Client: The target is a bacterial transcriptional regulator of the XRE family: MKKTIPGWDDTRITSSSGNIFVDLGFDEAEAQIMAMRVELMVSIEKHIAAQGWTQAEAAKRLGITQPRVSKLKKGAWDEFSVDMLLTLAARAGLHPELRLAA

The starting binder is a nanobody, numbered sequentially along its chain: QWQLVESGGGLVQAGGSLRLSCTASGRTDGYYGMGWYRQTAGNEREWVAFIIIDGKIIYADSVKGRFTISRDNAKNTVYLQMNSLKPEDTAVYYCARLVMSPARGGLRFYWGQGTPVTVSS

Predicted structure:
């Protein structure tokens, strides 16, 4: 029996870049910021999982409330700026570095 | 559990109009945006119109001025008003929901079943 709901990987989307926001027609500068937010949120969650932190432990180490940790883990992208995410990464021990590609 | 229910497709003459709707059931954490892609036989799906959670709307150049996307957040529903339809708009139209899931490596698309639109000349 064939599934009636397609999976999120079952259709190719044409991409001329590695940044879906550019492919959707966002301004390139804005698309870079949006991609950075995604990468930072992924990296922080990966670190929390690798450390085995409970939500309460993550909240303490990140210096935010447990509901705030929950929003981060659930991908509430619009509630976290790049500045906030860099701060959280640093508090988590990830040692963020900014590099500009020429 | 995710379900995207599309409606409004069909057969229409060139110059005519159709209104597609797509309702998402179940609440999704990490919801980033919702919109429409379309696919013709033998081709990859291409974006048509998309609206993100903060309200920004993007249209493919081929539909600007003719198509309008809108949403009703209370109903988790997105609409695509398609005016001045051309035979080139013939495709299967897919509702797409973009979800940010950090535990799953970032952004993911969830797709509806598709609704056929045929524009006859």
């Amino acid at each position: 029996m064939k599934k009636t709901i397609p999976g999120w990987d079952d259709t190719r989307i044409t991409s001329s870049s590695g940044n879906i926001f550019v492919d959707l027609g966002f301004d390139e500068a804005e698309a870079q910021i949006m991609a950075m937010r995604v990468e930072l949120m992924v990296s922080i969650e990966k670190h929390i999982a690798a450390q085995g932190w409970t939500q309460a432990e993550a909240a303490k180490r990140l210096g935010i409330t447990q509901p705030r940790v929950s929003k981060l883990k659930k991908g509430a992208w619009d509630e976290f700026s790049v500045d906030m995410l860099l701060t959280l990464a640093a508090r988590a021990g990830l040692h963020p570095e900014l590099r500009l590609a020429a | 559990q995710w379900q995207l229910v599309e409606s409004g497709g069909g057969l229409v003459q060139a110059g005519g109009s159709l209104r597609l709707s797509c309702t998402a059931s179940g609440r999704t954490d990490g919801y980033y945006g919702m919109g429409w892609y379309r696919q013709t036989a033998g081709n990859e799906r291409e974006w048509v119109a998309f609206i993100i959670i903060d309200g920004k709307i993007i249209y493919a150049d081929s539909v600007k001025g003719r198509f309008t996307i809108s949403r009703d957040n209370a109903k988790n529903t997105v609409y695509l008003q398609m005016n001045s339809l051309k035979p080139e708009d013939t495709a299967v139209y897919y509702c797409a929901r973009l979800v940010m899931s950090p535990a799953r490596g970032g952004l993911r698309f969830y797709w509806g079943q598709g609704t056929p639109v045929t524009v006859s000349s």

Consultant: All structures and binding effects here are computed, not measured.

Client: What is your verdict on leucine in place of the binder's Gly105?

Consultant: Unfavourable; predicted binding goes down. This CDR3 glycine only grazes target Val42, and with leucine the binder cannot be placed reliably. The loop may need glycine's small size or flexibility.

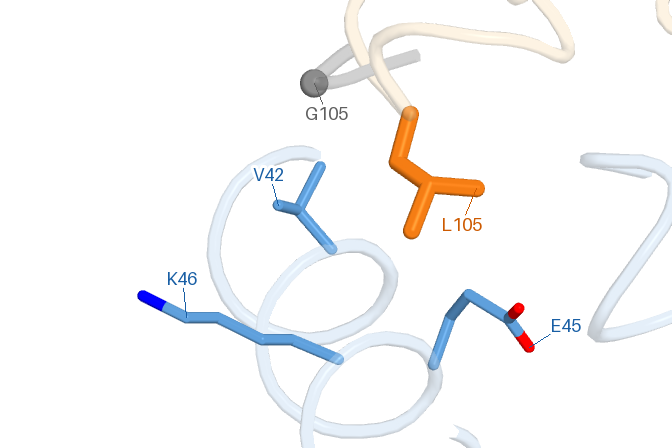
Leucine (orange) in place of Gly105 (gray), overlaid on the earlier pose, with target Val42, Glu45 and Lys46 (blue). The close-ups each come from a single predicted structure, whose polar contacts are dashed; some don't hold up in repeat predictions, and the text doesn't count them.

Client: Does asparagine in place of Tyr32 reduce the binder's hold?

Consultant: Yes, the predicted hold is greatly reduced. This CDR1 ring rests against target Phe21, Met34 and Trp77. Asparagine gives no dependable pose, probably being too small and polar for that hydrophobic patch.

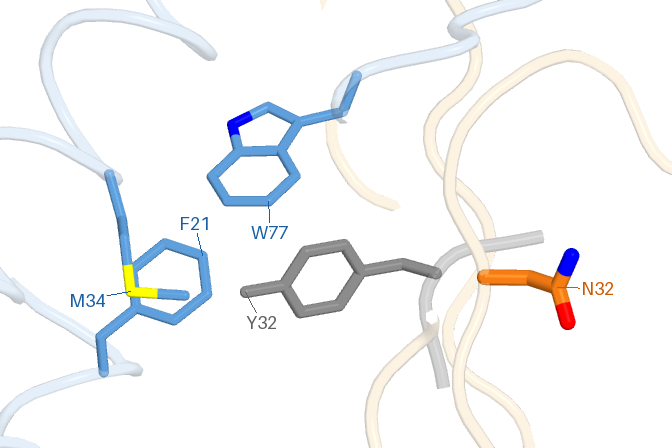
Asparagine in place of Tyr32, overlaid on the earlier pose, with target Phe21, Met34 and Trp77.

Client: Tell me whether histidine in place of Lys56 makes binding better or worse.

Consultant: Far worse, as modelled. The CDR2 lysine lies against target Phe26 and forms a salt bridge with target Glu30. Histidine leaves the pose uncertain; shorter and mostly uncharged, it probably cannot sustain that bridge.

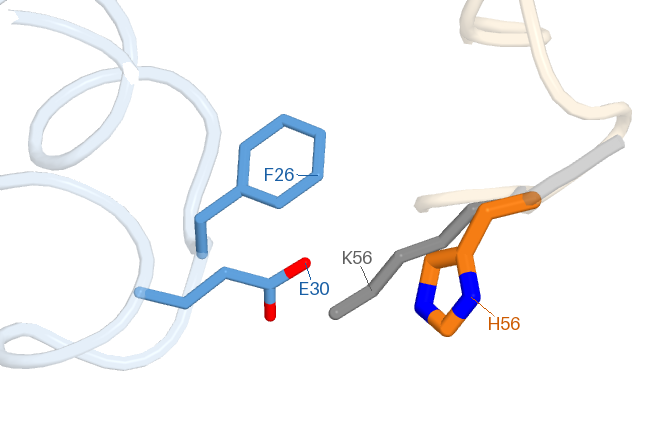
Histidine in place of Lys56, overlaid on the earlier pose, with target Phe26 and Glu30.

Client: Any benefit from glutamine in place of Asp29?

Consultant: No predicted benefit, no harm. The CDR1 aspartate leans on target Lys74, which glutamine only brushes, so the negative charge seems dispensable. Aspartate stays.

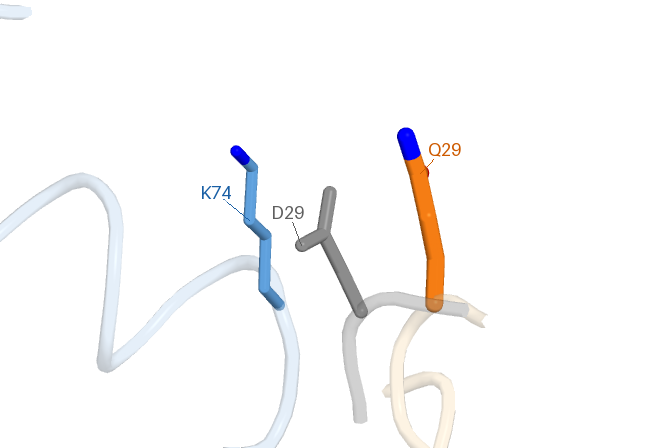
Glutamine in place of Asp29, with target Lys74.

Client: How would you judge tryptophan in place of Asp29?

Consultant: Very unfavourable; computed binding falls sharply, and no reliable pose emerges. Since glutamine is tolerated beside target Lys74, the large ring is a likelier problem than the lost charge.

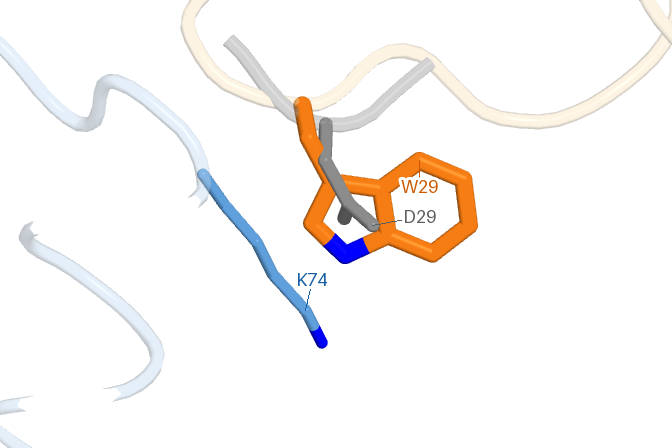
Tryptophan in place of Asp29, overlaid on the earlier pose, with target Lys74.

Client: Does leucine in place of Phe109 loosen the hold?

Consultant: Yes, the expected hold is weaker. This CDR3 phenylalanine sits against target Ile13 and Ile20, while the leucine variant has no trustworthy placement. Being hydrophobic may not suffice without the ring's breadth.

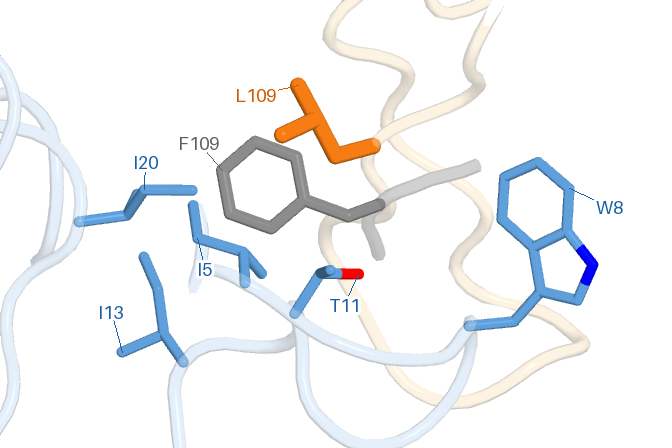
Leucine in place of Phe109, with target Trp8, Ile13 and Ile20.

Client: Is binding better or worse with asparagine in place of Ile58?

Consultant: Better, by prediction. The CDR2 isoleucine touches target Gly25 and Phe26. Asparagine instead meets target Leu24 and Gly25 and hydrogen-bonds to the Leu24 backbone, suggesting that this stretch suits a polar partner. This variant replaces the starting design as the current lead.

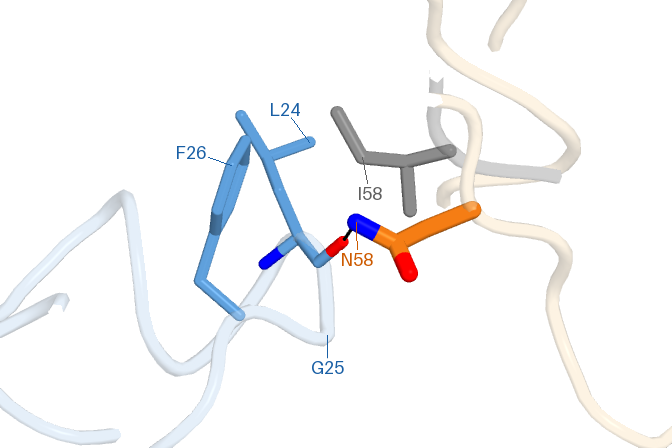
Asparagine in place of Ile58, with target Leu24, Gly25 and Phe26.

Client: Any gain from arginine in place of Lys56 together with leucine in place of Arg97?

Consultant: Yes, a predicted benefit. Arginine keeps the salt bridge to target Glu30 and lies against target Phe26, a contact lysine lacks in the current lead. Binder position 97, in CDR3, has no lasting target contact either way. The pose moves, bringing binder Glu44, Arg45 and Ile53 against target Thr14, Thr11 and Trp77, respectively. Neither substitution can be credited alone, and both carry forward.

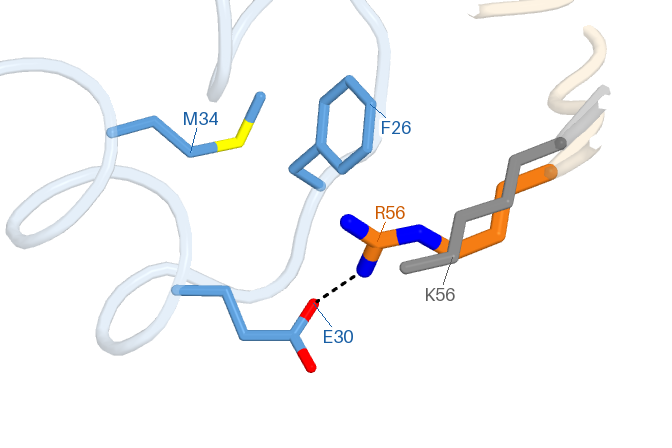
Arginine in place of Lys56, with target Phe26, Glu30 and Met34.

Client: What verdict does isoleucine in place of Asn58 get?

Consultant: Unfavourable; modelled binding drops. Isoleucine regains target Phe26 but cannot hydrogen-bond to the backbone of target Leu24. The binder also shifts, its Glu44 and Arg45 losing their contacts while its Tyr37 and Tyr110 gain others. This step again points to the hydrogen bond's value, and asparagine stays.

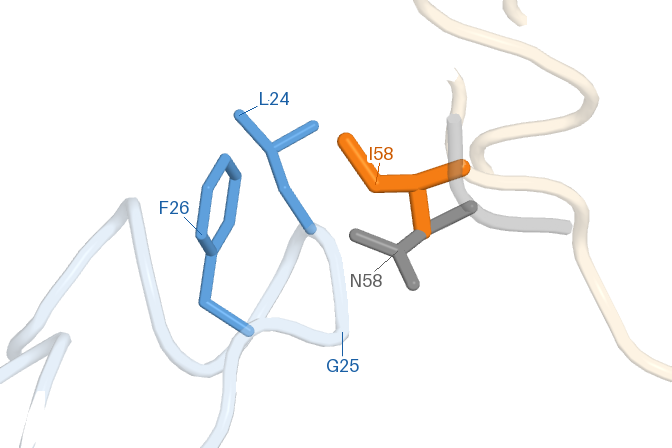
Isoleucine in place of Asn58, with target Leu24, Gly25 and Phe26.

Client: Do glycine in place of Arg108 and isoleucine in place of Tyr110 weaken the hold?

Consultant: Yes, the predicted hold is reduced. In CDR3, glycine gives up arginine's contact with target Trp8, while isoleucine trades a faint touch on that tryptophan for target Gly7. The pose changes, and binder Tyr32 leaves target Phe21 for Val38 and Val42. Either substitution could be responsible.

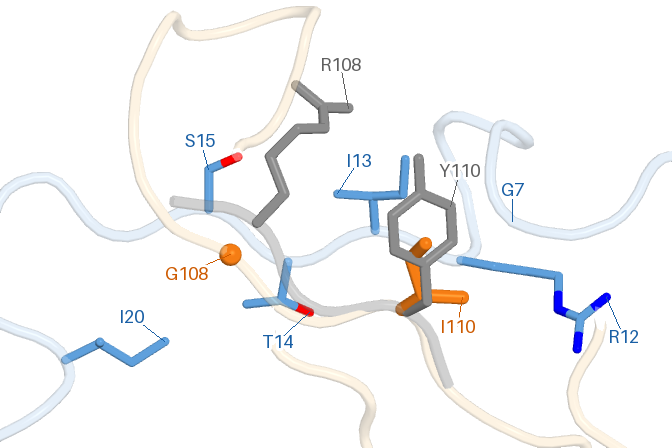
Glycine in place of Arg108 and isoleucine in place of Tyr110, with the old binder overlaid on the new pose near target Gly7, Arg12 and Ile13.

Client: Tell me how alanine in place of Phe109 compares with the current lead.

Consultant: Worse, as computed. Alanine loses target Ile13 and Ile20 and scarcely reaches target Thr11, while binder Glu44 and Arg45 disengage. As with leucine, a smaller side chain seems unable to cover that hydrophobic surface.

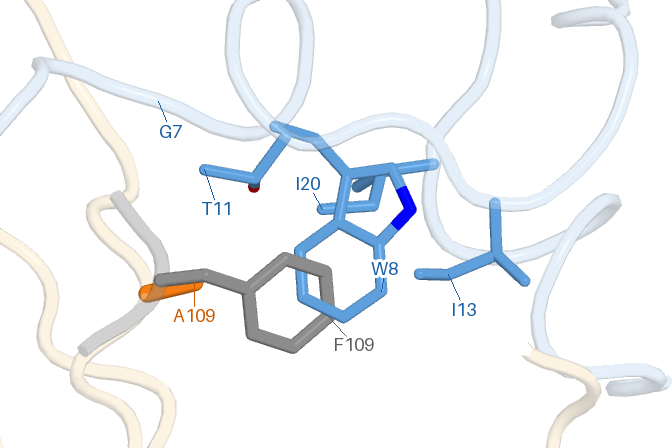
Alanine in place of Phe109, with target Thr11, Ile13 and Ile20.

Client: Any benefit from leucine in place of Ile53 plus alanine in place of Gly105?

Consultant: None; the pair is a predicted liability. In CDR2, leucine exchanges packing against target Trp77 for a glancing touch on target Asp78. Alanine merely skims target Gly7 and Val42. Elsewhere, binder Trp111 gains a hydrogen bond to target Asp10, but binder Arg45 approaches the like-charged target Arg12. The two substitutions' effects cannot be separated.

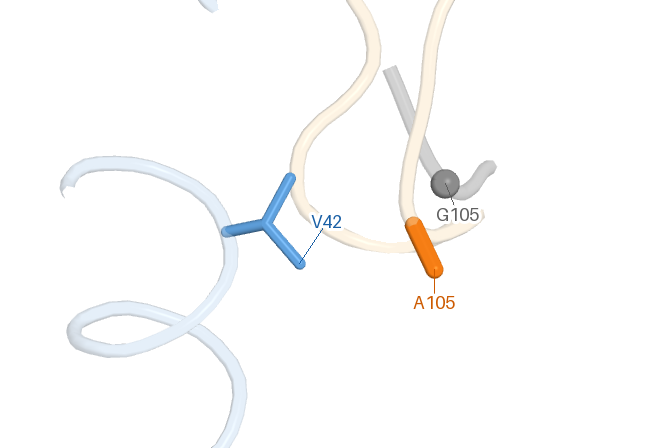
Alanine in place of Gly105, with target Val42.

Client: Your verdict on tyrosine in place of Asn58 with isoleucine in place of Gly105?

Consultant: Strongly unfavourable; expected binding falls a long way. No credible pose results. This step removes the asparagine that bonds to target Leu24 and adds bulk near target Val42, and either or both could matter.

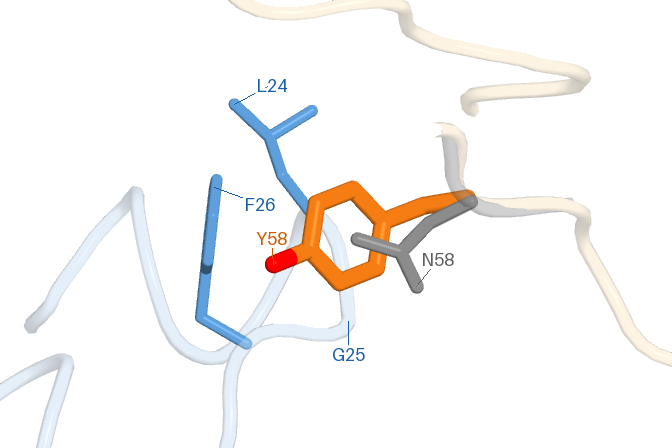
Tyrosine in place of Asn58, overlaid on the earlier pose, with target Leu24, Gly25 and Phe26.

Client: Does histidine in place of Tyr110 reduce the hold?

Consultant: No, the modelled hold is about the same. Tyrosine only brushes target Trp8, and histidine has no stable partner. The pose shifts and binder Glu44 and Arg45 lose their contacts, suggesting that these contribute little. The current lead is unchanged.

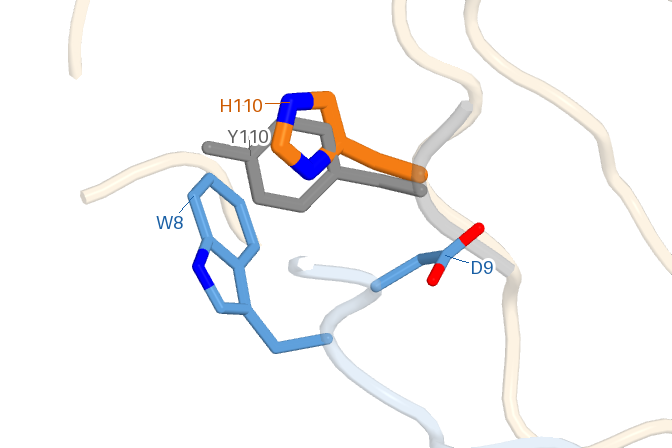
Histidine in place of Tyr110, with target Trp8 and Asp9.

Client: Does phenylalanine in place of Tyr32 leave binding better or worse?

Consultant: Far better, by prediction. Both rings contact target Phe21 and Trp77, and nearby binder Ile53 moves from target Trp77 to Asp78, so the contacts hardly explain so large a gain. Plausibly the hydrophobic patch prefers a ring without a polar hydroxyl, which also fits the asparagine result. Phenylalanine joins the current lead.

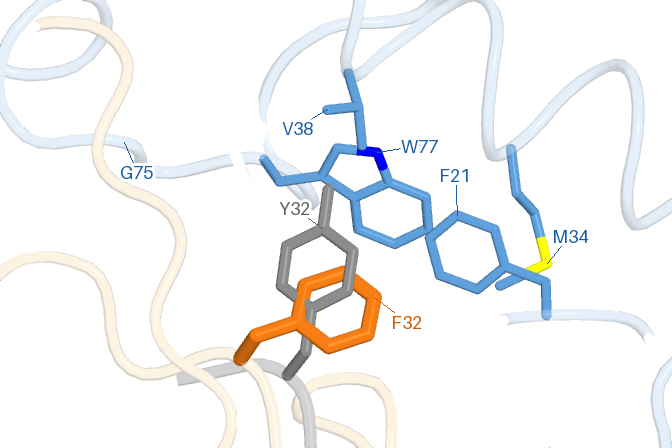
Phenylalanine in place of Tyr32, with target Phe21, Met34 and Trp77.

Client: Any advantage from asparagine in place of Leu107?

Consultant: None; it is a major predicted liability. This CDR3 leucine spans target Phe21 and Val38. Asparagine keeps only the valine, and its amide is probably ill suited to such nonpolar surroundings.

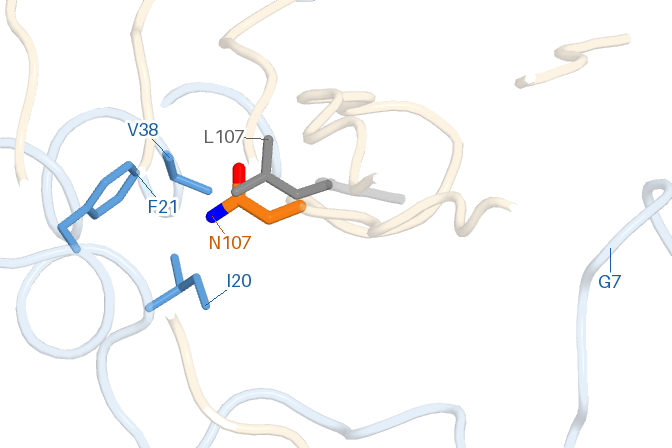
Asparagine in place of Leu107, with target Ile20, Phe21 and Val38.

Client: How do you rate threonine in place of Leu107?

Consultant: Very unfavourable; computed binding drops steeply. Threonine also keeps target Val38 and loses target Phe21, and the binder shifts so that its Phe32 meets target Met34. Both replacements suggest a need for leucine's nonpolar reach.

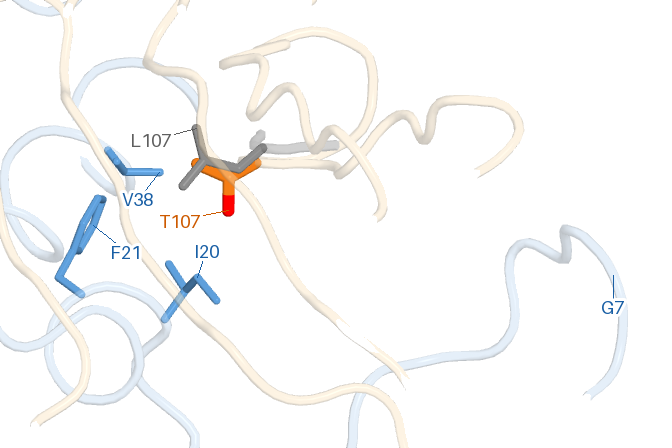
Threonine in place of Leu107, with target Ile20, Phe21 and Val38.

Client: Which design ranks best overall?

Consultant: The one carrying Phe32, Arg56, Asn58 and Leu97, predicted to bind far better than the start: QWQLVESGGGLVQAGGSLRLSCTASGRTDGYFGMGWYRQTAGNEREWVAFIIIDGRINYADSVKGRFTISRDNAKNTVYLQMNSLKPEDTAVYYCALLVMSPARGGLRFYWGQGTPVTVSS

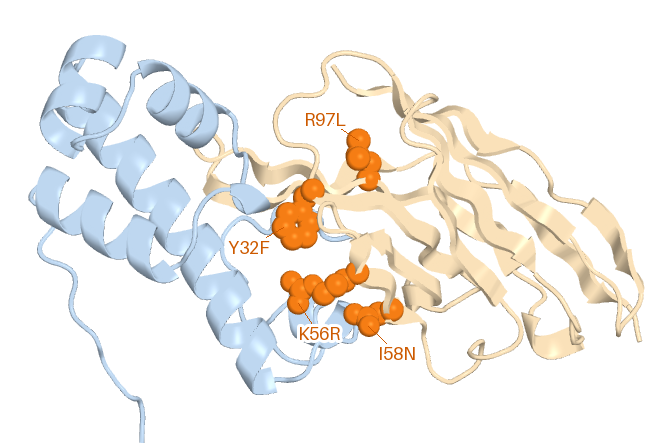
The final complex, with the target pale blue, the binder pale orange and side chains differing from the start as orange spheres.

Client: What does this target want from a binder?

Consultant: The predictions favour hydrophobic cover around target Phe21, supplied by phenylalanine at binder position 32, which also meets target Trp77, and leucine at 107, which also meets target Val38. They favour another phenylalanine at 109 against target Ile13 and Ile20. The preferred polar contacts come from a long, positive side chain at binder position 56 facing target Glu30, and asparagine at 58 bonding to the backbone of target Leu24. Binder Gly30, Met100, Pro102 and the framework aromatics Tyr37, Trp47 and Trp111 also contact the target, but no step tests them.

The binder tolerates glutamine at 29 and histidine at 110 without predicted gain. The predictions argue against small polar residues at 32 or 107, smaller side chains at 109, histidine at 56, isoleucine at 58, tryptophan at 29 and added bulk at 105, where glycine remains the safest choice.